Nanobody substitutions against a Hymenobacter DUF4177 domain-containing protein

Target sequence: MFKYFTFSLLLLLSTPGYTTPAVAKATAPATATEQYCIVNAVGQADGKAAIKLVVGNRYISGQLMEAAQVNSCSYEVDALNYLATCGWQVISIVPYQFEQGPGTRYILRRVAQ

Starting nanobody, numbered sequentially along the chain: QVQLVESGGGLVQAGGSLRLSCAASGYNLSTYNVGWFRQAPGKEREGVAAMTAKKGAALYADSVKGRFTISRDKGKNTVYLQMDSLKPEDTATYYCAARSPGSSRPQPDHWGQGTQVTVSS

None of these binders was made or assayed, and all structures and binding effects are computed predictions.

Mutant 1. G56→D in CDR2 and Q107→N in CDR3 leave predicted binding essentially unchanged, so the starting design remains the reference, the best design so far. Neither G56 nor D56 holds a contact with the target, and N107 only grazes target loop residues S61 and G62, where Q107 had no lasting contact. Both positions appear peripheral.

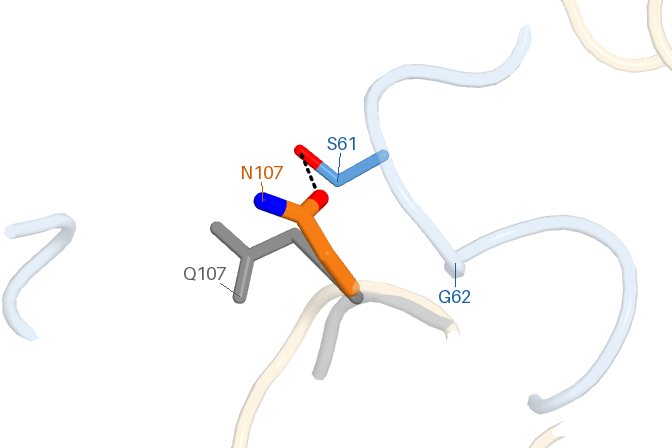
Q107→N beside target S61 and G62, with the old side chain in gray, the new one in orange and target residues in blue. The close-ups each come from a single predicted structure, whose polar contacts are dashed; only those that persist from model to model count as bonds in the text.

Mutant 2. With N33→Y in CDR1 and M51→L in CDR2, computed binding goes down, and the reference is kept. N33 lies lightly against target helix residues M65 and Q69, while M51 makes no stable contact. The mutant cannot be placed reliably. A tyrosine ring may be too large so near the helix, but the two effects are not separated.

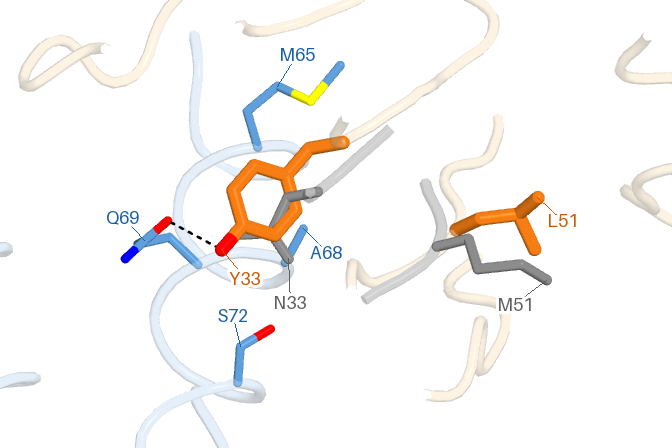
N33→Y and M51→L with target M65, A68, Q69 and S72.

Mutant 3. The CDR2 pair A50→W and L59→R sharply decreases predicted affinity and is discarded. In the reference, A50 rests against target L64 and M65, and L59 covers target L64, A67 and A68. The mutant has no dependable binding pose. A bulky indole and a charged arginine could each be a poor match for this nonpolar helix face.

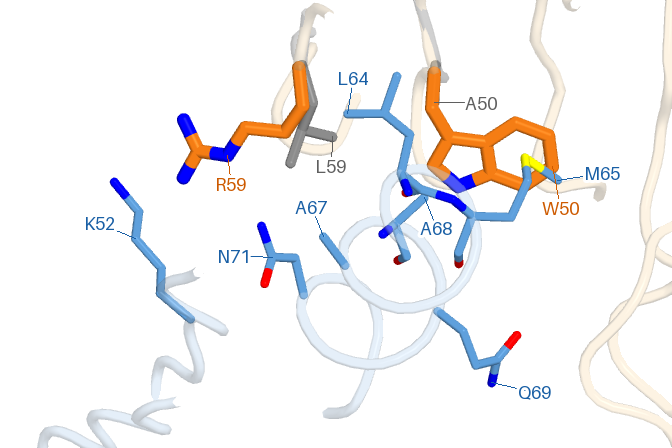
A50→W and L59→R with target L64, M65, A67 and A68.

Mutant 4. R99→T in CDR3 improves predicted binding, and this mutant becomes the reference. The arginine only skimmed target M65 and Y82, whereas the short, branched threonine sits against target Q69. Binder N33 gains a hydrogen bond to target S72, and the binder's S100 backbone gains one to target Q69. The smaller residue probably lets the neighboring loops settle against the helix.

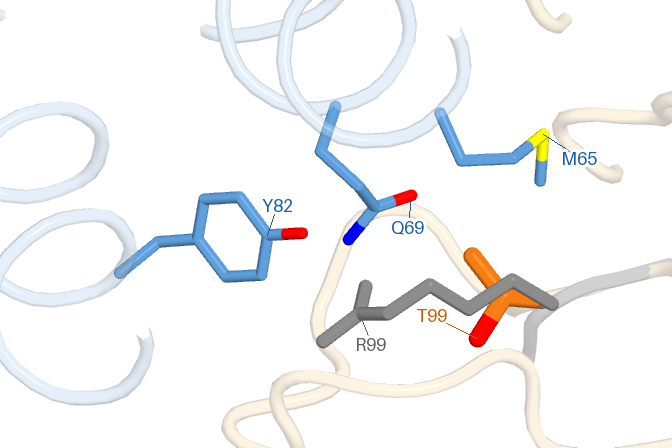
R99→T with target M65, Q69 and Y82.

Mutant 5. Combining L59→W in CDR2 with S100→D in CDR3 makes the nanobody much less likely to bind, by the model, and neither is retained. L59 had covered target A67 and A68, and the S100 backbone had bonded to target Q69. With the mutant's position uncertain, either the added bulk or the new charge could be responsible.

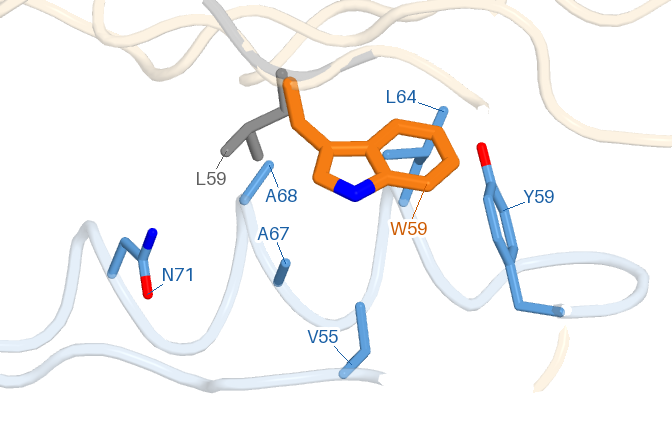
L59→W with target L64, A67, A68 and N71.

Mutant 6. For N33→L in CDR1 with the CDR3 reversion T99→R, predicted affinity decreases, and the reference stands. N33 lay against target A68 and Q69 and hydrogen-bonded to Q69 and S72; leucine cannot make those bonds and touches only Q69. R99 reaches target Y82 and bonds to it, but the pose shifts, and the backbones of binder S100 and S104 lose their bonds to target Q69 and T85. The new contacts apparently do not repay these losses.

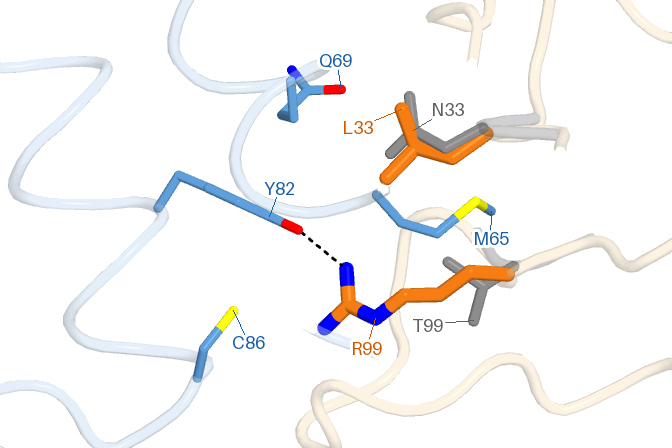
N33→L and T99→R with target M65, Q69, Y82 and C86.

Mutant 7. A97→P and P106→I, both in CDR3, greatly reduce predicted binding and are dropped. A97 had brushed target M65, and P106 had rested on target C86. No reliable complex emerges. Because proline restricts the backbone, adding one and removing another may reshape the loop.

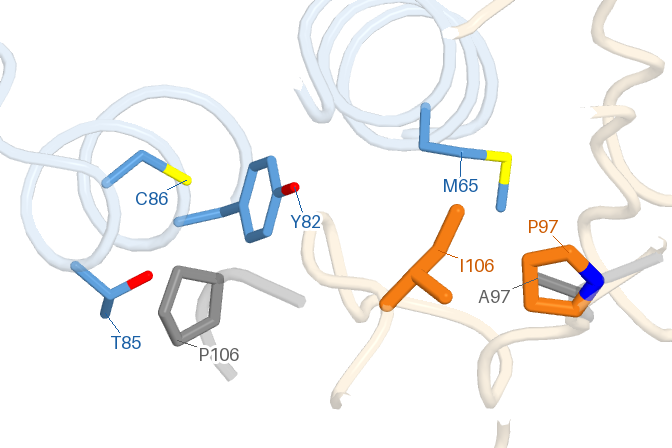
A97→P and P106→I with target M65, Y82, T85 and C86.

Mutant 8. When L59→E in CDR2 accompanies Q107→H in CDR3, computed binding goes down steeply, and the reference is unchanged. The model finds no convincing placement. Since Q107 had no stable contact, the likelier cause is the carboxylate replacing leucine over target A67 and A68, whose methyl groups offer it no polar partner.

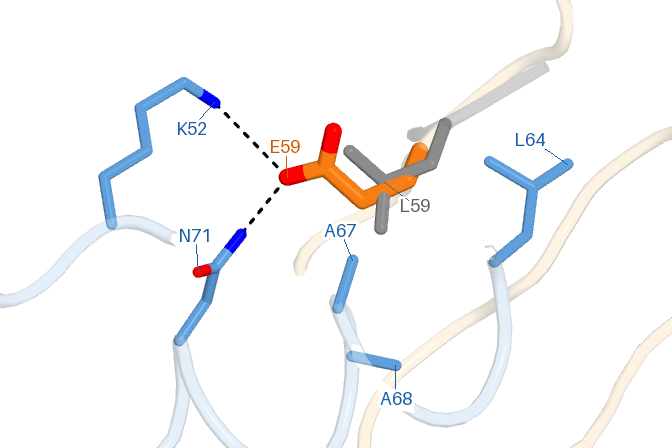
L59→E with target L64, A67, A68 and N71.

Mutant 9. Predicted binding is reduced by the CDR3 substitutions A97→L and T99→S, which are not kept. L97 presses against target M65, which alanine only brushed, but S99 merely grazes target M65 and Q69, where threonine sat firmly against Q69. Losing the threonine methyl may cost more than the leucine adds.

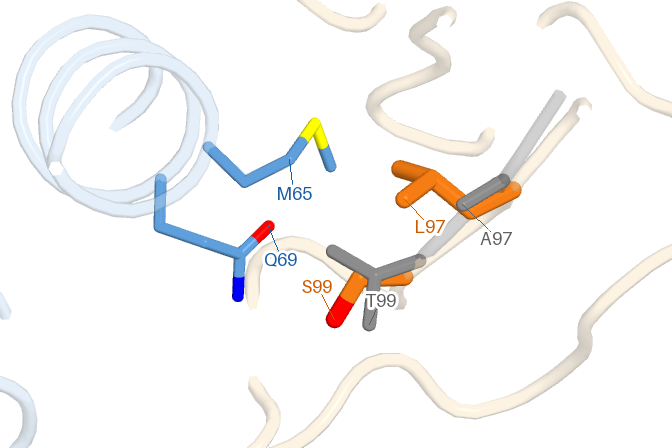
A97→L and T99→S with target M65 and Q69.

Mutant 10. A50→H in CDR2 plus R105→N in CDR3 lowers predicted affinity, leaving the reference in place. H50 extends the alanine's contact with target L64 to M65 and A68, and binder N33 gains a bond to the target A68 backbone. N105, like R105, stays at the fringe near target Y82 and T85. These contacts do not explain the decline, although burying a polar imidazole against nonpolar residues may be costly.

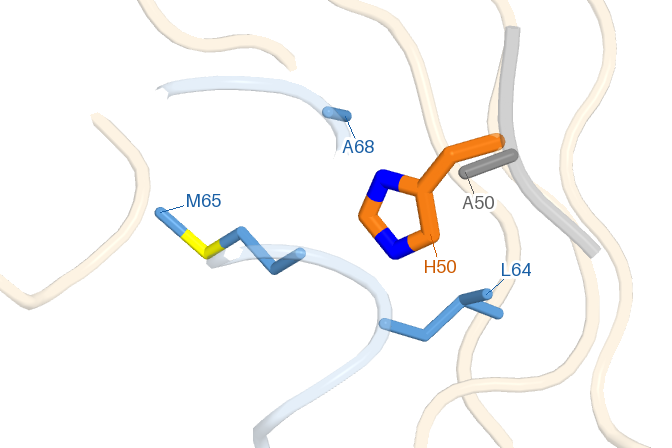
A50→H with target L64, M65 and A68.

Mutant 11. N33→V in CDR1 with T99→R in CDR3 increases predicted affinity, giving a new reference. Valine gives up the asparagine's hydrogen bonds but fits against target M65, A68 and Q69. R99 bonds to target Q69 and lies along Y82. Binder T52 meets target N71, and the backbones of binder A53 and P106 bond to target S72 and Y82, while those of S100 and S104 lose their bonds. Only position 33 distinguishes this mutant from mutant 6, so alongside R99 valine is favored over leucine, probably because its compact shape fits the helix better.

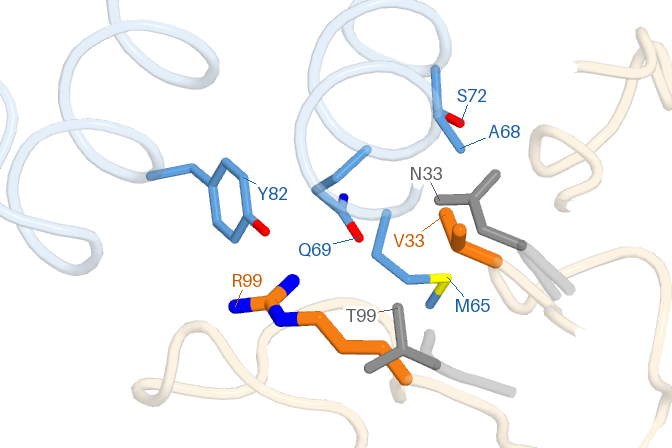
N33→V and T99→R with target M65, A68, Q69, S72 and Y82.

Mutant 12. Carrying G35→A in CDR1 and T52→K in CDR2, the nanobody is less likely to bind, by the model, and both are set aside. Position 35 remains in marginal contact with target M65. K52 keeps the threonine's contacts with target A68 and N71, adds S72 and bonds to the N71 backbone. The added contacts do not account for the result; confining a flexible, charged lysine is one possible cost.

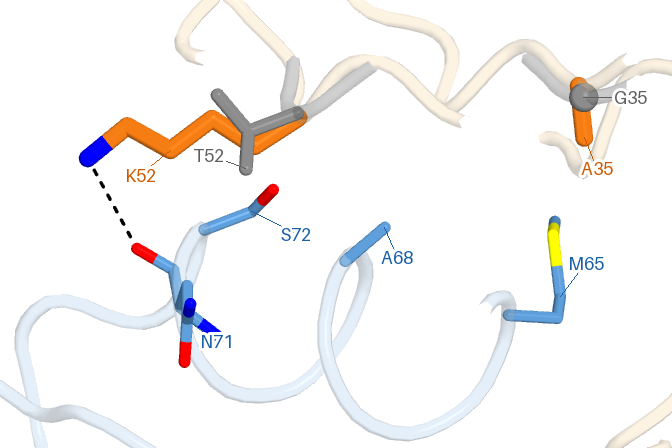
G35→A and T52→K with target M65, A68, N71 and S72.

Mutant 13. A53→L and L59→Y in CDR2 cause a large drop in computed binding and are rejected. Position 53 loses its backbone bond to target S72. The new tyrosine spreads over target V55, Y59, L64 and A67 and hydrogen-bonds to target Y59, but the pose shifts. Binder V33, T52 and R99 lose their links to target A68, N71 and Q69, respectively, suggesting that the larger residues displace the nanobody from its seat on the helix.

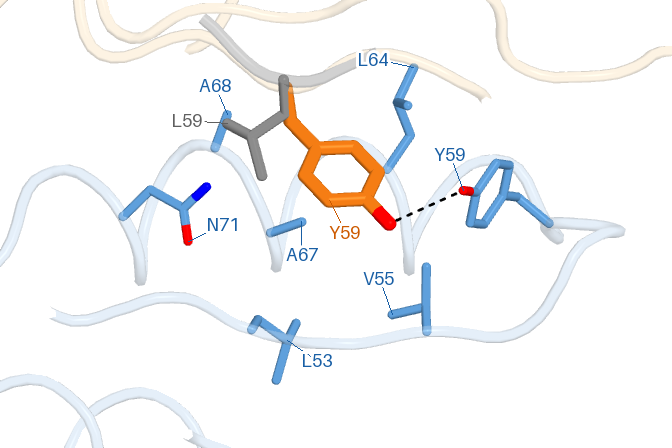
L59→Y in the binder, with target V55, Y59, L64 and A67.

Mutant 14. With T52→S and A57→V in CDR2, computed binding goes up, and the pair enters the reference. S52 lies against target A68 and Q69 instead of A68 and N71, and V57 reaches target S72, where alanine had no lasting contact. The binder's A53 backbone bond moves from target S72 to Q69, K55 bonds to the target S72 backbone, and A50 gains contact with target M65. Binder V33 loses target A68, and R99 loses its bond to target Q69. Trimming one side chain and enlarging another seems to reseat CDR2, though neither is tested alone.

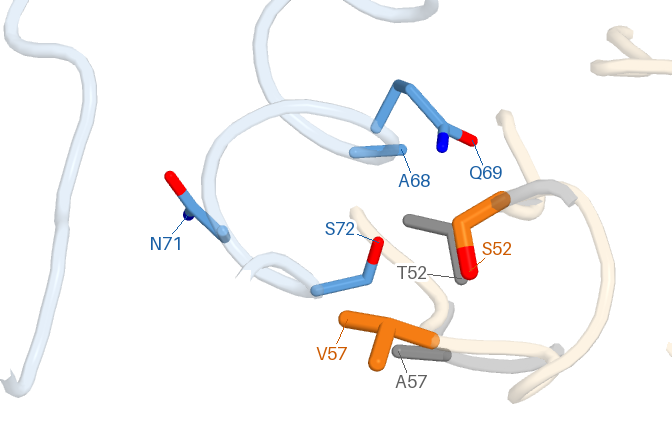
T52→S and A57→V with target A68, Q69, N71 and S72.

Mutant 15. Predicted affinity decreases markedly with V34→I in CDR1 and A53→L in CDR2, so the reference holds. Position 34 only skims target M65 in either form. L53 loses the backbone bond to target Q69, binder S52 leaves target A68 and Q69, and R99 loses its bond to the target T85 backbone. As in mutant 13, leucine at 53 may disturb the close approach of CDR2.

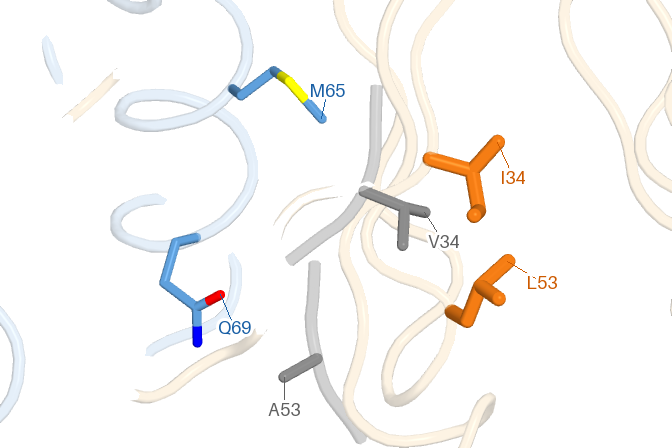
V34→I and A53→L with target M65 and Q69.

Mutant 16. R99→Y in CDR3 alone strongly reduces predicted binding and is not adopted. The arginine hydrogen-bonded to target Y82 and to both the side chain and backbone of T85. Tyrosine keeps a bond to Y82 and lies against target M65 and Q69, but loses T85. The pose shifts, separating binder A50 from target M65 and S52 from target A68 and Q69. A rigid ring apparently cannot replace the long, flexible hydrogen-bond donor.

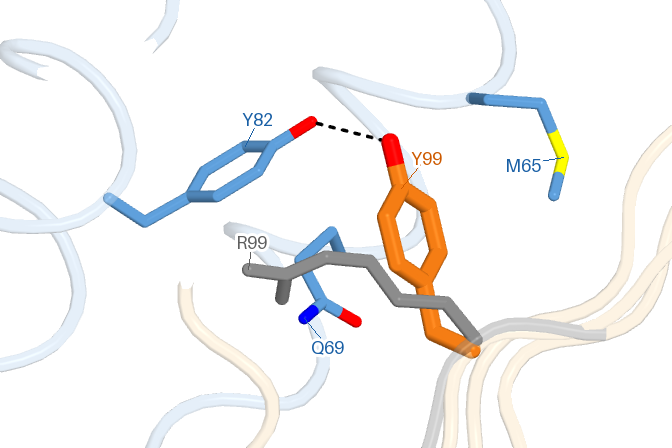
R99→Y with target M65, Q69 and Y82.

Mutant 17. A98→G with R99→W in CDR3 also sends computed binding far down, and the reference is retained. Position 98 still just touches target M65. W99 leans on target M65 and Q69 without the arginine's bonds to Y82 and T85. The pose again shifts, and binder S52 and A53 lose target Q69. The resemblance to mutant 16 points to the aromatic residue, although glycine may also loosen the loop.

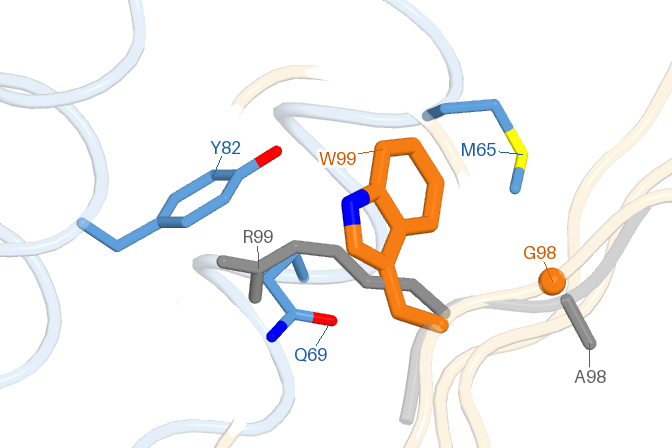
A98→G and R99→W with target M65, Q69 and Y82.

Mutant 18. After S104→G and Q107→L in CDR3, predicted binding is reduced, and neither is carried forward. G104 forms a backbone-to-backbone bond with target T85, which serine only grazed, and L107 loses the glutamine's faint contact with target Q113. Binder R99 loses a bond to target T85, and P106 leaves target C86, so a more flexible loop may be trading away better contacts.

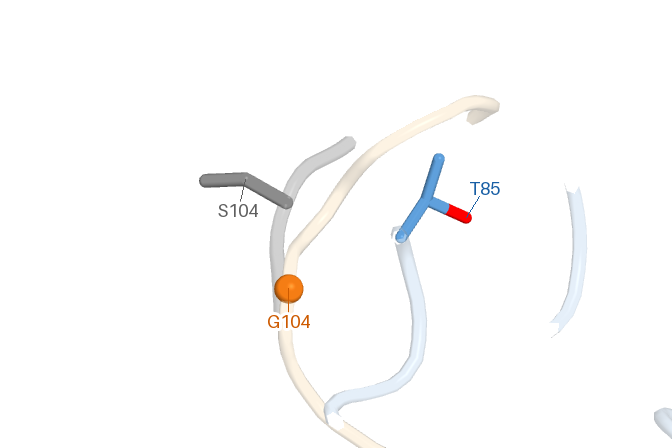
S104→G with target T85.

The best design is mutant 14, which differs from the start by N33→V, T52→S and A57→V, with R99 restored. Its predicted binding is greatly improved, and its interface is modelled with confidence.

Final sequence: QVQLVESGGGLVQAGGSLRLSCAASGYNLSTYVVGWFRQAPGKEREGVAAMSAKKGVALYADSVKGRFTISRDKGKNTVYLQMDSLKPEDTATYYCAARSPGSSRPQPDHWGQGTQVTVSS

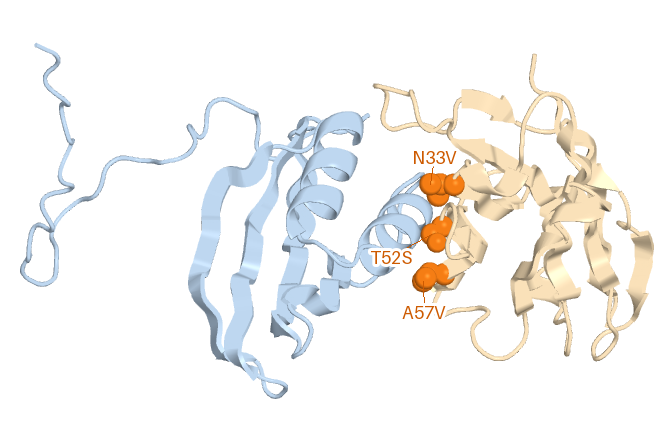
The final complex, with the target in pale blue, the binder in pale orange and side chains that differ from the start as orange spheres.

For this target, the predictions favor a close fit of compact side chains along the helix from L64 to S72. Binder V33, framework F37, A50 and P108 surround target M65, and L59 covers target L64, A67 and A68, forming a nonpolar core. Small residues at binder positions 52 and 53 meet target Q69, V57 rests on target S72, and K55 bonds to target S72 and S74. In CDR3, the final design uses R99 to hydrogen-bond to target Y82 and T85, and P106 to contact target C86 and Q113. Threonine at 99 is favored over arginine in the starting background, so that choice appears to depend on its neighbors.

The predictions disfavor aromatic residues at binder position 99, charged or aromatic replacements for L59, larger residues at 33, 50, 52 and 53, and proline or glycine changes in CDR3, although most of this evidence comes from paired substitutions. Extra contacts at one position often fail to raise predicted affinity, particularly when they come with a shift that loosens the fit along the target helix.